# Annotated edits to an antibody Fv against an NTF2 family protein

The target is a nuclear transport factor 2 family protein from Gammaproteobacteria.

Target sequence: MKPVRIIMIAALLAAAATSAADPGKTSPSRSEKAELTALVEAWIDAEVVDDREALEQILDEAFVSTFASGKTLDRTAYIDFIISQDIPPFTVTNDFMALHGDTAVVIDVSESGKTKFTWIAKRVHGQWKVLAQTFTSVQTP

Starting design, an antibody Fv (VH and VL): VH: EVKLVESGGDLVKPGGSLKLSCAASGFTFSDYWMSWVRQTPDKRLEWVATISKNGGSTYYPDSVKGRFTISRDNAKNTLYLQIDSLKSEDTAIYFCARSFGEVSMDYWGQGTSVTVSS VL: DIVMTQSPATLSVTPGDRVSLSCRASQTIRIYVHWYQQKSHESPRLLIKFADRLESGIPSRFSGSGSGSDFTLSINSVEPEDVGVYYCQNVFTIPTTFGGGTKLEIK

Here is the predicted structure of the unmutated complex.
Amino acid sequence: MKPVRIIMIAALLAAAATSAADPGKTSPSRSEKAELTALVEAWIDAEVVDDREALEQILDEAFVSTFASGKTLDRTAYIDFIISQDIPPFTVTNDFMALHGDTAVVIDVSESGKTKFTWIAKRVHGQWKVLAQTFTSVQTP
Amino acid sequence: EVKLVESGGDLVKPGGSLKLSCAASGFTFSDYWMSWVRQTPDKRLEWVATISKNGGSTYYPDSVKGRFTISRDNAKNTLYLQIDSLKSEDTAIYFCARSFGEVSMDYWGQGTSVTVSS
Amino acid sequence: DIVMTQSPATLSVTPGDRVSLSCRASQTIRIYVHWYQQKSHESPRLLIKFADRLESGIPSRFSGSGSGSDFTLSINSVEPEDVGVYYCQNVFTIPTTFGGGTKLEIK
């Protein structure tokens, strides 16, 4: 089996999309950027090591993931699918990060540059949870 | 019971060739990546090859690339390592290992001894 | 290539002691370290996966900790059968690399 394309990230929150956007703070502080970077690394690590408990703590109960095929999985189906895959360790590069109150919109890029991962997180009781992700295939020149 | 049995280790001259075999039993061989790791006389461990489940991908460190060839026969539940252009630094015990990732080894065989001596 | 540095080279202990073995990576490998035990005349045996996950069948006196570049294998009460060499392994990158080992002795 060829190394699997990394399965990550993120779509728009329905709740975030239906709420009036707060034009206030959109640039993350240094600490907020560090927190969200640590979150995605923990998420990647949990996927690589098949840690269901960690994935359930990182991903909100209402989590959805939409894949490049257009298929959408809820949290349980997503975790079941991820654990069924042999995902090697990988890193991502941050392309975009914006905060709106307790909501974060993040776009990360695969090592190859061939996939962008958009994901949405919300801070709940001081803890970030991932609410949604989507995968976008980058068409290389 | 998972069992990996290496064979084919020998005393060989520099420049020579050797083919190691590893017979696997007690698990579905074709479901696993497989690796070779050697232990040199100073007890250091060095990874030397990994092969994917169907044999379609192979990986080597630079120290052996071009001289070592990992292969597998899933019908015979056997892993192989062809070692060409042998050097004295290839002297080691060669372990066959089952991988639960590309290079994460959860079961190791007993090893087969290769000695390269002039 | 990532260099894994283990210390001490040799550790001499009394049965019942709590011991800690150190492994340091030359750059961050996050949690991607495994620990192996090799007893005399035996092959390596997987003890700890991904820094802190105890392999099935390994006694609970063994534990692992650490992340980033500094990792520790602990034995909370050493038994005589724990004599051997302990290796850490980087599994974050290819080539995978091993530390030089720590020899555990009784006395």

The structures and effects described here are all computed, with each design scored at its modelled binding interface, and none has been measured in a laboratory. The prefixes H: and L: mark the binder's heavy and light chains, each numbered sequentially; residues called the target's belong to the other partner.

## L: tyrosine 32 to proline

The first edit changes L:Tyr32, in the CDR-L1 loop, to proline. In the starting design, which is the first running best, this tyrosine hydrogen-bonds to the target's Asp45 and rests against Asp45, Val48 and Pro89.

Predicted binding is greatly reduced, so the running best stays as it was. The model no longer settles on a reliable placement for the binder, and no new contacts can be read from it. A likely reason is that proline has neither the aromatic ring nor the hydroxyl group that tyrosine offers to this mixed polar and greasy patch.

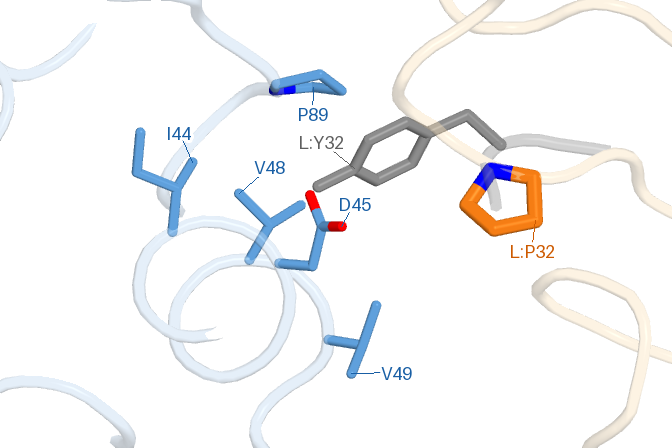
L: tyrosine 32 to proline, laid onto the earlier design's pose, with the old side chain in gray, the new one in orange, and the target's Ile44, Asp45, Val48, Val49 and Pro89 in blue. Throughout, dashed lines are the polar contacts of just the one model drawn; a bond that most other predictions lack is treated as absent in the text.

## L: phenylalanine 92 to tyrosine

L:Phe92 sits in CDR-L3, where its ring lies against the target's Pro89 and Thr91. This edit replaces it with tyrosine, which keeps the ring and adds a hydroxyl group.

The edit is computed to be strongly unfavorable, and the running best is kept. Here too the predicted pose is too uncertain to give trustworthy contacts. Since the two side chains differ only by that hydroxyl, the added polar group may be poorly accommodated at this spot.

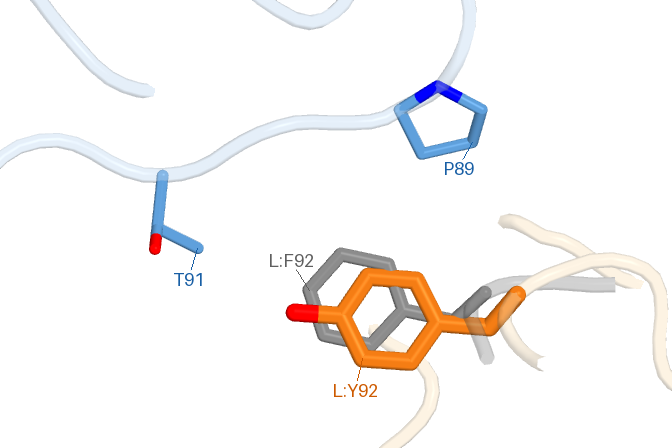
L: phenylalanine 92 to tyrosine, shown with the target's Pro89 and Thr91.

## L: tyrosine 32 to tryptophan

This edit returns to L:Tyr32 in CDR-L1, still bonded to the target's Asp45 and resting on Asp45, Val48 and Pro89 in the running best. Tryptophan is also aromatic, but larger, and it lacks tyrosine's hydroxyl.

By the score, the design is far inferior to the running best, which remains in place. No dependable binding pose emerges. An aromatic ring alone therefore does not seem to be enough at this position; the extra bulk, the missing hydroxyl or both may be to blame.

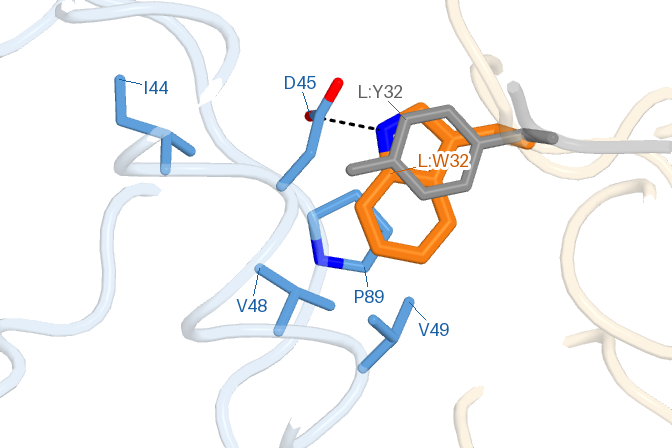
L: tyrosine 32 to tryptophan, shown with the target's Ile44, Asp45, Val48, Val49 and Pro89.

## L: arginine 30 to lysine

L:Arg30, also in CDR-L1, does several jobs at once. It lies along the target's Glu41, forms a salt bridge with Asp45, and its side chain hydrogen-bonds to the backbone of Phe90. The edit to lysine preserves the positive charge.

Predicted affinity is much lower, and the arginine stays. The model gives no firm placement from which to read the lysine's contacts. Positive charge alone appears insufficient here, perhaps because lysine's single amine cannot serve as many polar partners as arginine's larger charged group.

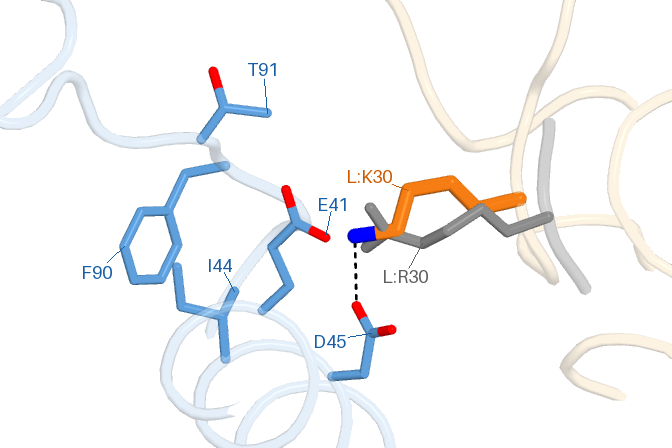
L: arginine 30 to lysine, shown with the target's Glu41, Ile44, Asp45, Phe90 and Thr91.

## H: glutamate 102 to isoleucine

The next edit moves to the heavy chain's CDR-H3 loop. H:Glu102 lies at the edge of the interface, making only marginal contact with the target's Pro88. Isoleucine removes its negative charge and puts a greasy side chain in its place.

The edit is predicted to weaken binding, though less severely than the light-chain edits so far, and the running best does not change. The new isoleucine does sit firmly against Pro88. That added contact fails to pay off in the score, and the contacts do not show why.

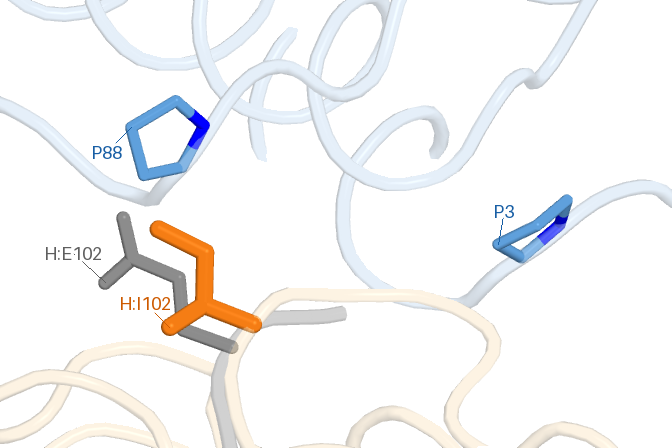
H: glutamate 102 to isoleucine, shown with the target's Pro3 and Pro88.

## L: tyrosine 32 to arginine

L:Tyr32 is edited a third time, now to arginine. The running best still has the tyrosine's hydrogen bond to the target's Asp45 and its packing against Asp45, Val48 and Pro89. Arginine could in principle pair with the aspartate through its charge.

Predicted binding falls sharply, and tyrosine is retained. Once more the pose is not reliable enough to interpret. Any attraction to Asp45 evidently does not make up for the lost aromatic ring, and L:Arg30 already supplies a positive charge to that same aspartate.

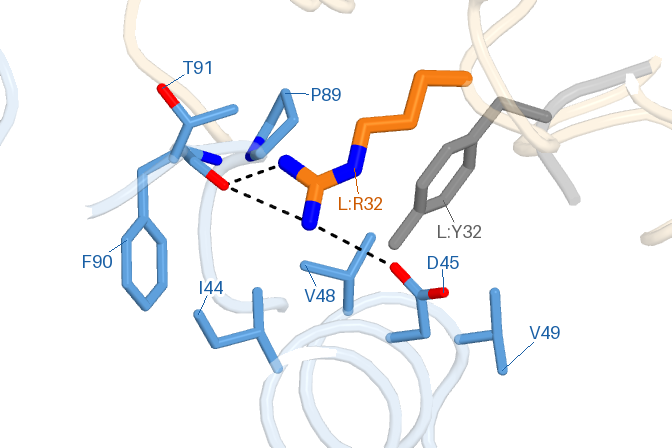
L: tyrosine 32 to arginine, shown with the target's Ile44, Asp45, Val48, Val49, Pro89, Phe90 and Thr91.

## H: glutamate 102 to arginine

Back in CDR-H3, H:Glu102 still only grazes the target's Pro88. This edit reverses its charge, from negative glutamate to positive arginine.

The design is superior by the score, a plain gain, and it becomes the running best. H:Arg102 now rests against Pro88, and elsewhere H:Trp33 gains a hydrogen bond to the target's Asp86. Isoleucine also packed on Pro88 without a benefit, so that contact alone cannot account for the result. A positive charge facing an acidic target surface may help.

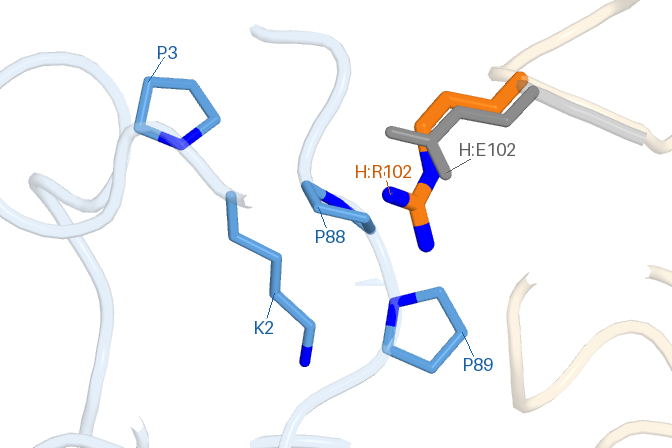
H: glutamate 102 to arginine, shown with the target's Lys2, Pro3, Pro88 and Pro89.

## L: valine 91 to threonine

L:Val91 is in CDR-L3, next to L:Phe92, and has only slight contact with the target's Pro89. Threonine is similar in size but more polar.

Predicted binding is reduced, and the running best keeps its valine. Threonine's own contact with Pro89 is just as slight. The noted difference lies elsewhere: H:Trp33 loses its hydrogen bond to the target's Asp86. Whether that loss causes the drop is unclear, and the local contacts offer no explanation.

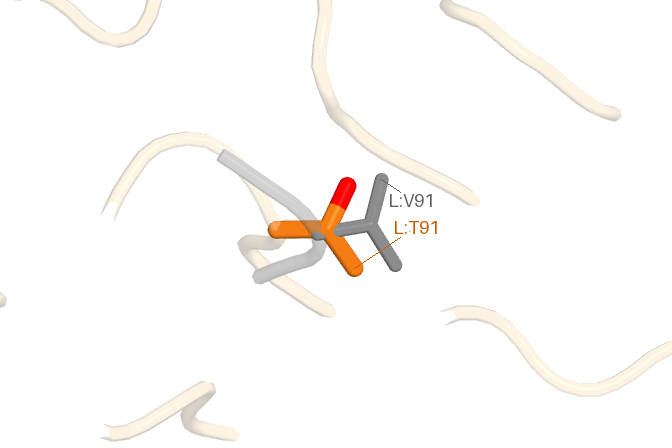
L: valine 91 to threonine, where no target residue is close enough to be drawn.

## L: arginine 53 to methionine

L:Arg53, in CDR-L2, lies against the target's Val49 and forms a salt bridge with Asp51. Methionine is a long, flexible side chain like arginine, but it carries no charge.

This edit is computed to be highly unfavorable, and L:Arg53 remains. The model loses its grip on a definite pose, so the methionine's contacts are unknown. The simplest inference is that a neutral side chain cannot replace the charge pairing with Asp51.

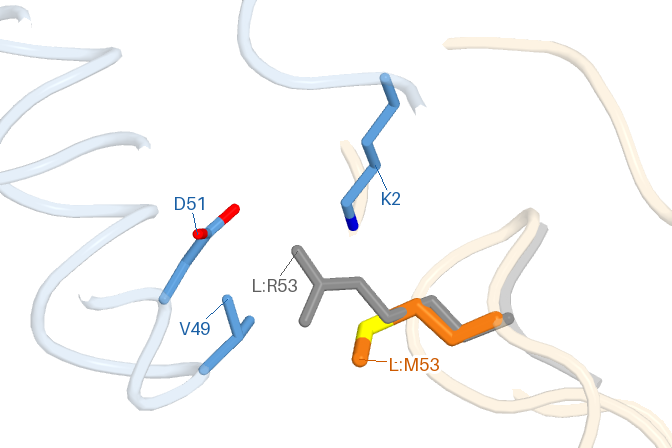
L: arginine 53 to methionine, shown with the target's Lys2, Val49 and Asp51.

## H: glycine 101 to lysine

H:Gly101 is the neighbor of H:Arg102 in CDR-H3. Having no side chain, it does little more than brush the target's Asp86. The edit to lysine adds a long, positively charged one.

Predicted affinity is much higher, and this design becomes the running best, now with both H:Lys101 and H:Arg102. The lysine side chain forms a salt bridge with the target's Asp50 and hydrogen-bonds to the backbone of Val48. The residue also packs on Asp86 and bonds to it through its own backbone.

The rest of the interface shifts too. L:Phe50 gains contact with Val48, while H:Trp33 loses its bond to Asp86, L:Arg30 its bond to the Phe90 backbone, and L:Phe92 its packing on Pro89. The new charged contacts probably outweigh these losses.

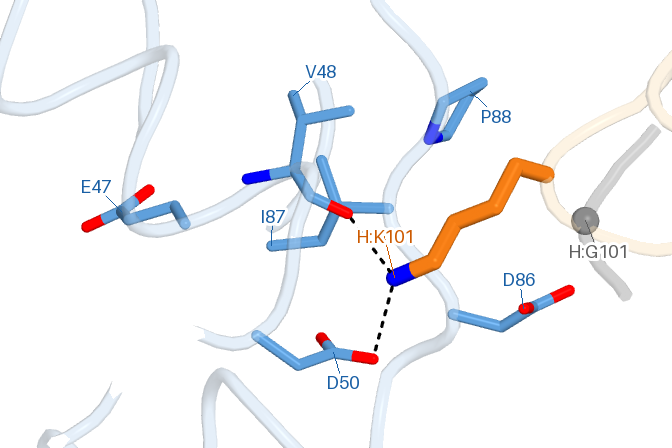
H: glycine 101 to lysine, shown with the target's Glu47, Val48, Asp50, Asp86, Ile87 and Pro88.

## L: isoleucine 31 to leucine

L:Ile31 lies between two busy residues of CDR-L1 and rests against the target's Asp45. Leucine has the same size and the same greasy character, with its branch placed differently.

Predicted binding is essentially unchanged, and the running best keeps isoleucine. Leucine makes the same contact with Asp45, which fits the close similarity of the two side chains.

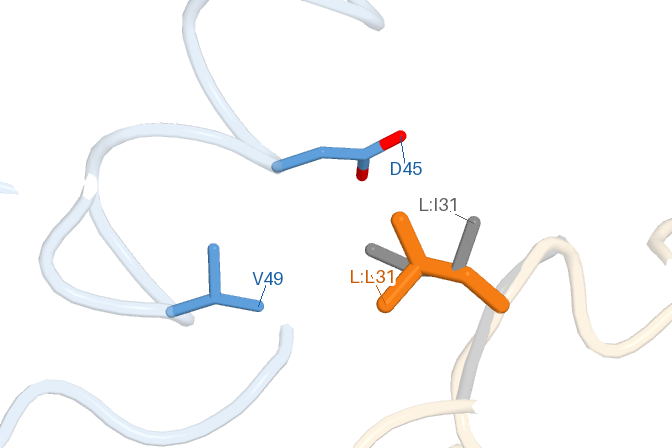
L: isoleucine 31 to leucine, shown with the target's Asp45 and Val49.

## L: arginine 30 to tyrosine

In the current running best, L:Arg30 still lies along the target's Glu41 and forms its salt bridge with Asp45. This edit swaps it for tyrosine, which is aromatic and uncharged.

The design is far inferior by the score, so arginine stays. The tyrosine rests on Thr91 instead, leaving both acidic partners. L:Arg53 gains packing on Asp51 and L:Phe92 regains Pro89, but H:Lys101 loses its backbone bond to Asp86, L:Tyr32 its packing on Asp45, and L:Phe50 its contact with Val48. Losing the charge opposite Glu41 and Asp45 is the likeliest cause.

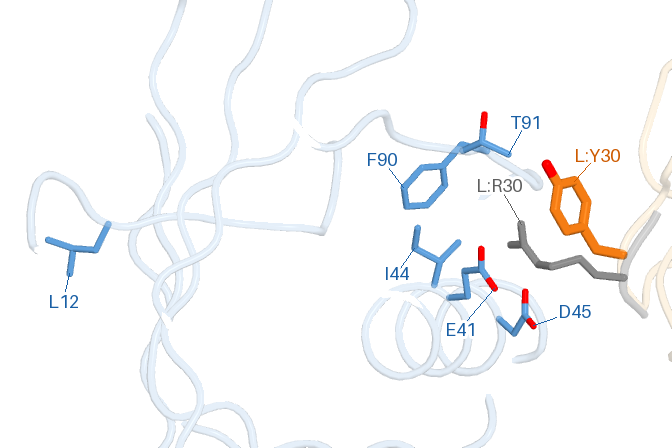
L: arginine 30 to tyrosine, shown with the target's Leu12, Glu41, Ile44, Asp45, Phe90 and Thr91.

## H: tryptophan 33 to serine

H:Trp33, in CDR-H1, has had only a faint contact with the target's Asp86 since H:Lys101 came in. Serine is much smaller and polar.

The edit is computed to be favorable, a plain improvement, and H:Ser33 joins the running best. Yet the serine has no lasting contact with the target at all. The contacts therefore do not explain the gain; they show only that the large tryptophan is not needed here.

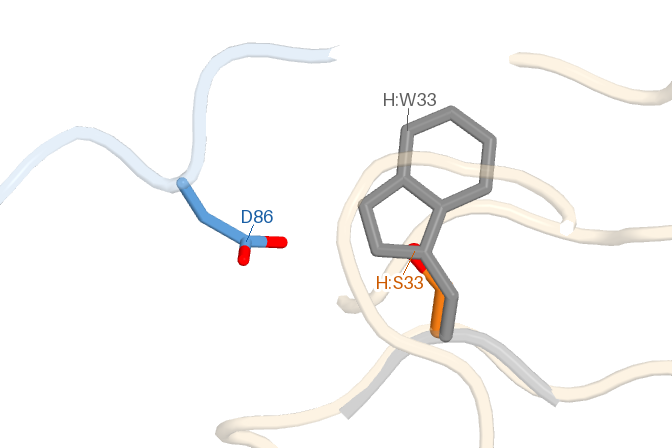
H: tryptophan 33 to serine, shown with the target's Asp86.

## H: arginine 102 to tryptophan

H:Arg102 rests against the target's Pro88 in the running best. This edit gives the position a large aromatic side chain in place of the charged one.

The edit is predicted to weaken binding severely, and arginine is kept. Tryptophan still packs on Pro88, and three light-chain contacts appear: L:Arg30 with the Phe90 backbone, L:Arg53 with the Val49 backbone, and L:Phe92 with Pro89. Against that, H:Lys101 loses both its contacts with Asp86, and L:Phe50 leaves Val48. Bulk beside H:Lys101 may disturb that residue's placement.

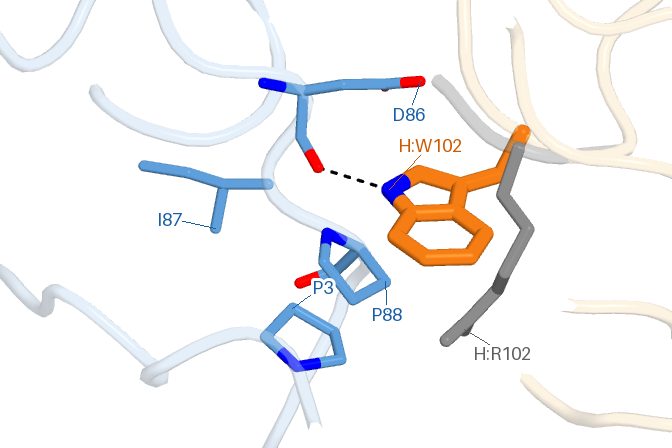
H: arginine 102 to tryptophan, with the old binder laid onto the new pose and the target's Pro3, Asp86, Ile87 and Pro88 shown.

## H: lysine 101 to asparagine

The last edit tests H:Lys101, with its salt bridge to the target's Asp50, its side-chain bond to the Val48 backbone, and its packing and backbone bond at Asp86. Asparagine is shorter and polar, but neutral.

Predicted binding is reduced, and lysine remains. Asparagine keeps the bonds to the Val48 backbone and to Asp86, and adds a side-chain bond to the Ile87 backbone along with packing on Ile87. What it lacks is the salt bridge with Asp50, which a neutral side chain cannot form and which probably matters.

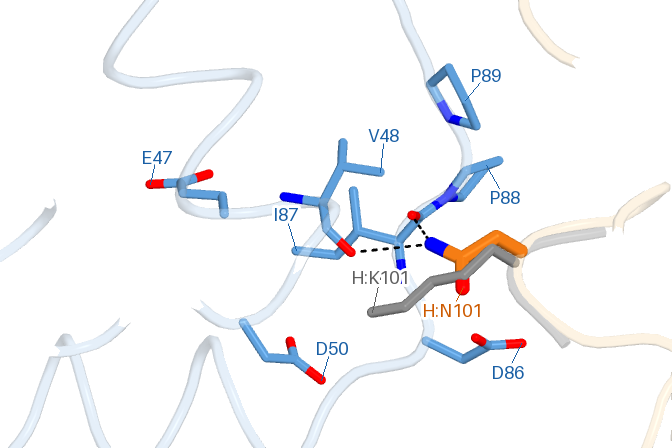
H: lysine 101 to asparagine, shown with the target's Glu47, Val48, Asp50, Asp86, Ile87, Pro88 and Pro89.

## The best design overall

The best design carries three edits, all in the heavy chain: tryptophan 33 to serine, glycine 101 to lysine, and glutamate 102 to arginine. Its predicted binding is far better than that of the starting design, and its modelled interface is confident.

Final design: VH: EVKLVESGGDLVKPGGSLKLSCAASGFTFSDYSMSWVRQTPDKRLEWVATISKNGGSTYYPDSVKGRFTISRDNAKNTLYLQIDSLKSEDTAIYFCARSFKRVSMDYWGQGTSVTVSS VL: DIVMTQSPATLSVTPGDRVSLSCRASQTIRIYVHWYQQKSHESPRLLIKFADRLESGIPSRFSGSGSGSDFTLSINSVEPEDVGVYYCQNVFTIPTTFGGGTKLEIK

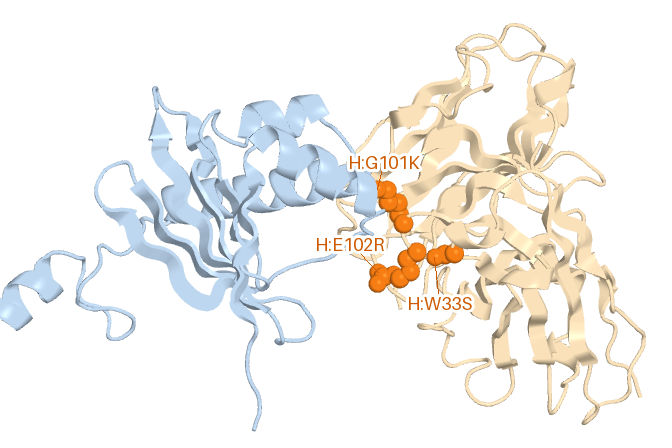
The whole final complex, with the target in pale blue, the binder in pale orange, and the side chains that differ from the start as orange spheres.

## What this target wants from a binder

The predictions favor positive charge placed opposite the target's acidic residues. L:Arg30 serves Glu41 and Asp45, L:Arg53 serves Asp51, and H:Lys101 serves Asp50 and Asp86. The kind of charged residue can matter: at L:30, lysine fares far worse than arginine, as does tyrosine. At H:101, lysine outscores both glycine and asparagine.

Between these charges, the predictions favor specific aromatic side chains. L:Tyr32 combines a ring with a hydrogen bond to Asp45, and proline, tryptophan and arginine all do much worse there. L:Phe92 appears to need its plain ring, though only tyrosine was tested against it. L:Phe50 rests on Val48 and Val49 but was never edited, so its importance is an assumption.

At H:102, arginine is favored over glutamate, isoleucine and tryptophan. All but glutamate pack firmly on Pro88, so contact with that proline is a poor guide to the score. At H:33, serine is favored over tryptophan for reasons the contacts leave open. L:31 accepts isoleucine or leucine equally, and L:91 does better with valine than threonine.

What to avoid, on these predictions, is neutralizing L:Arg30, L:Arg53 or H:Lys101, altering L:Tyr32 or L:Phe92 even conservatively, and adding bulk at H:102 merely to fill space.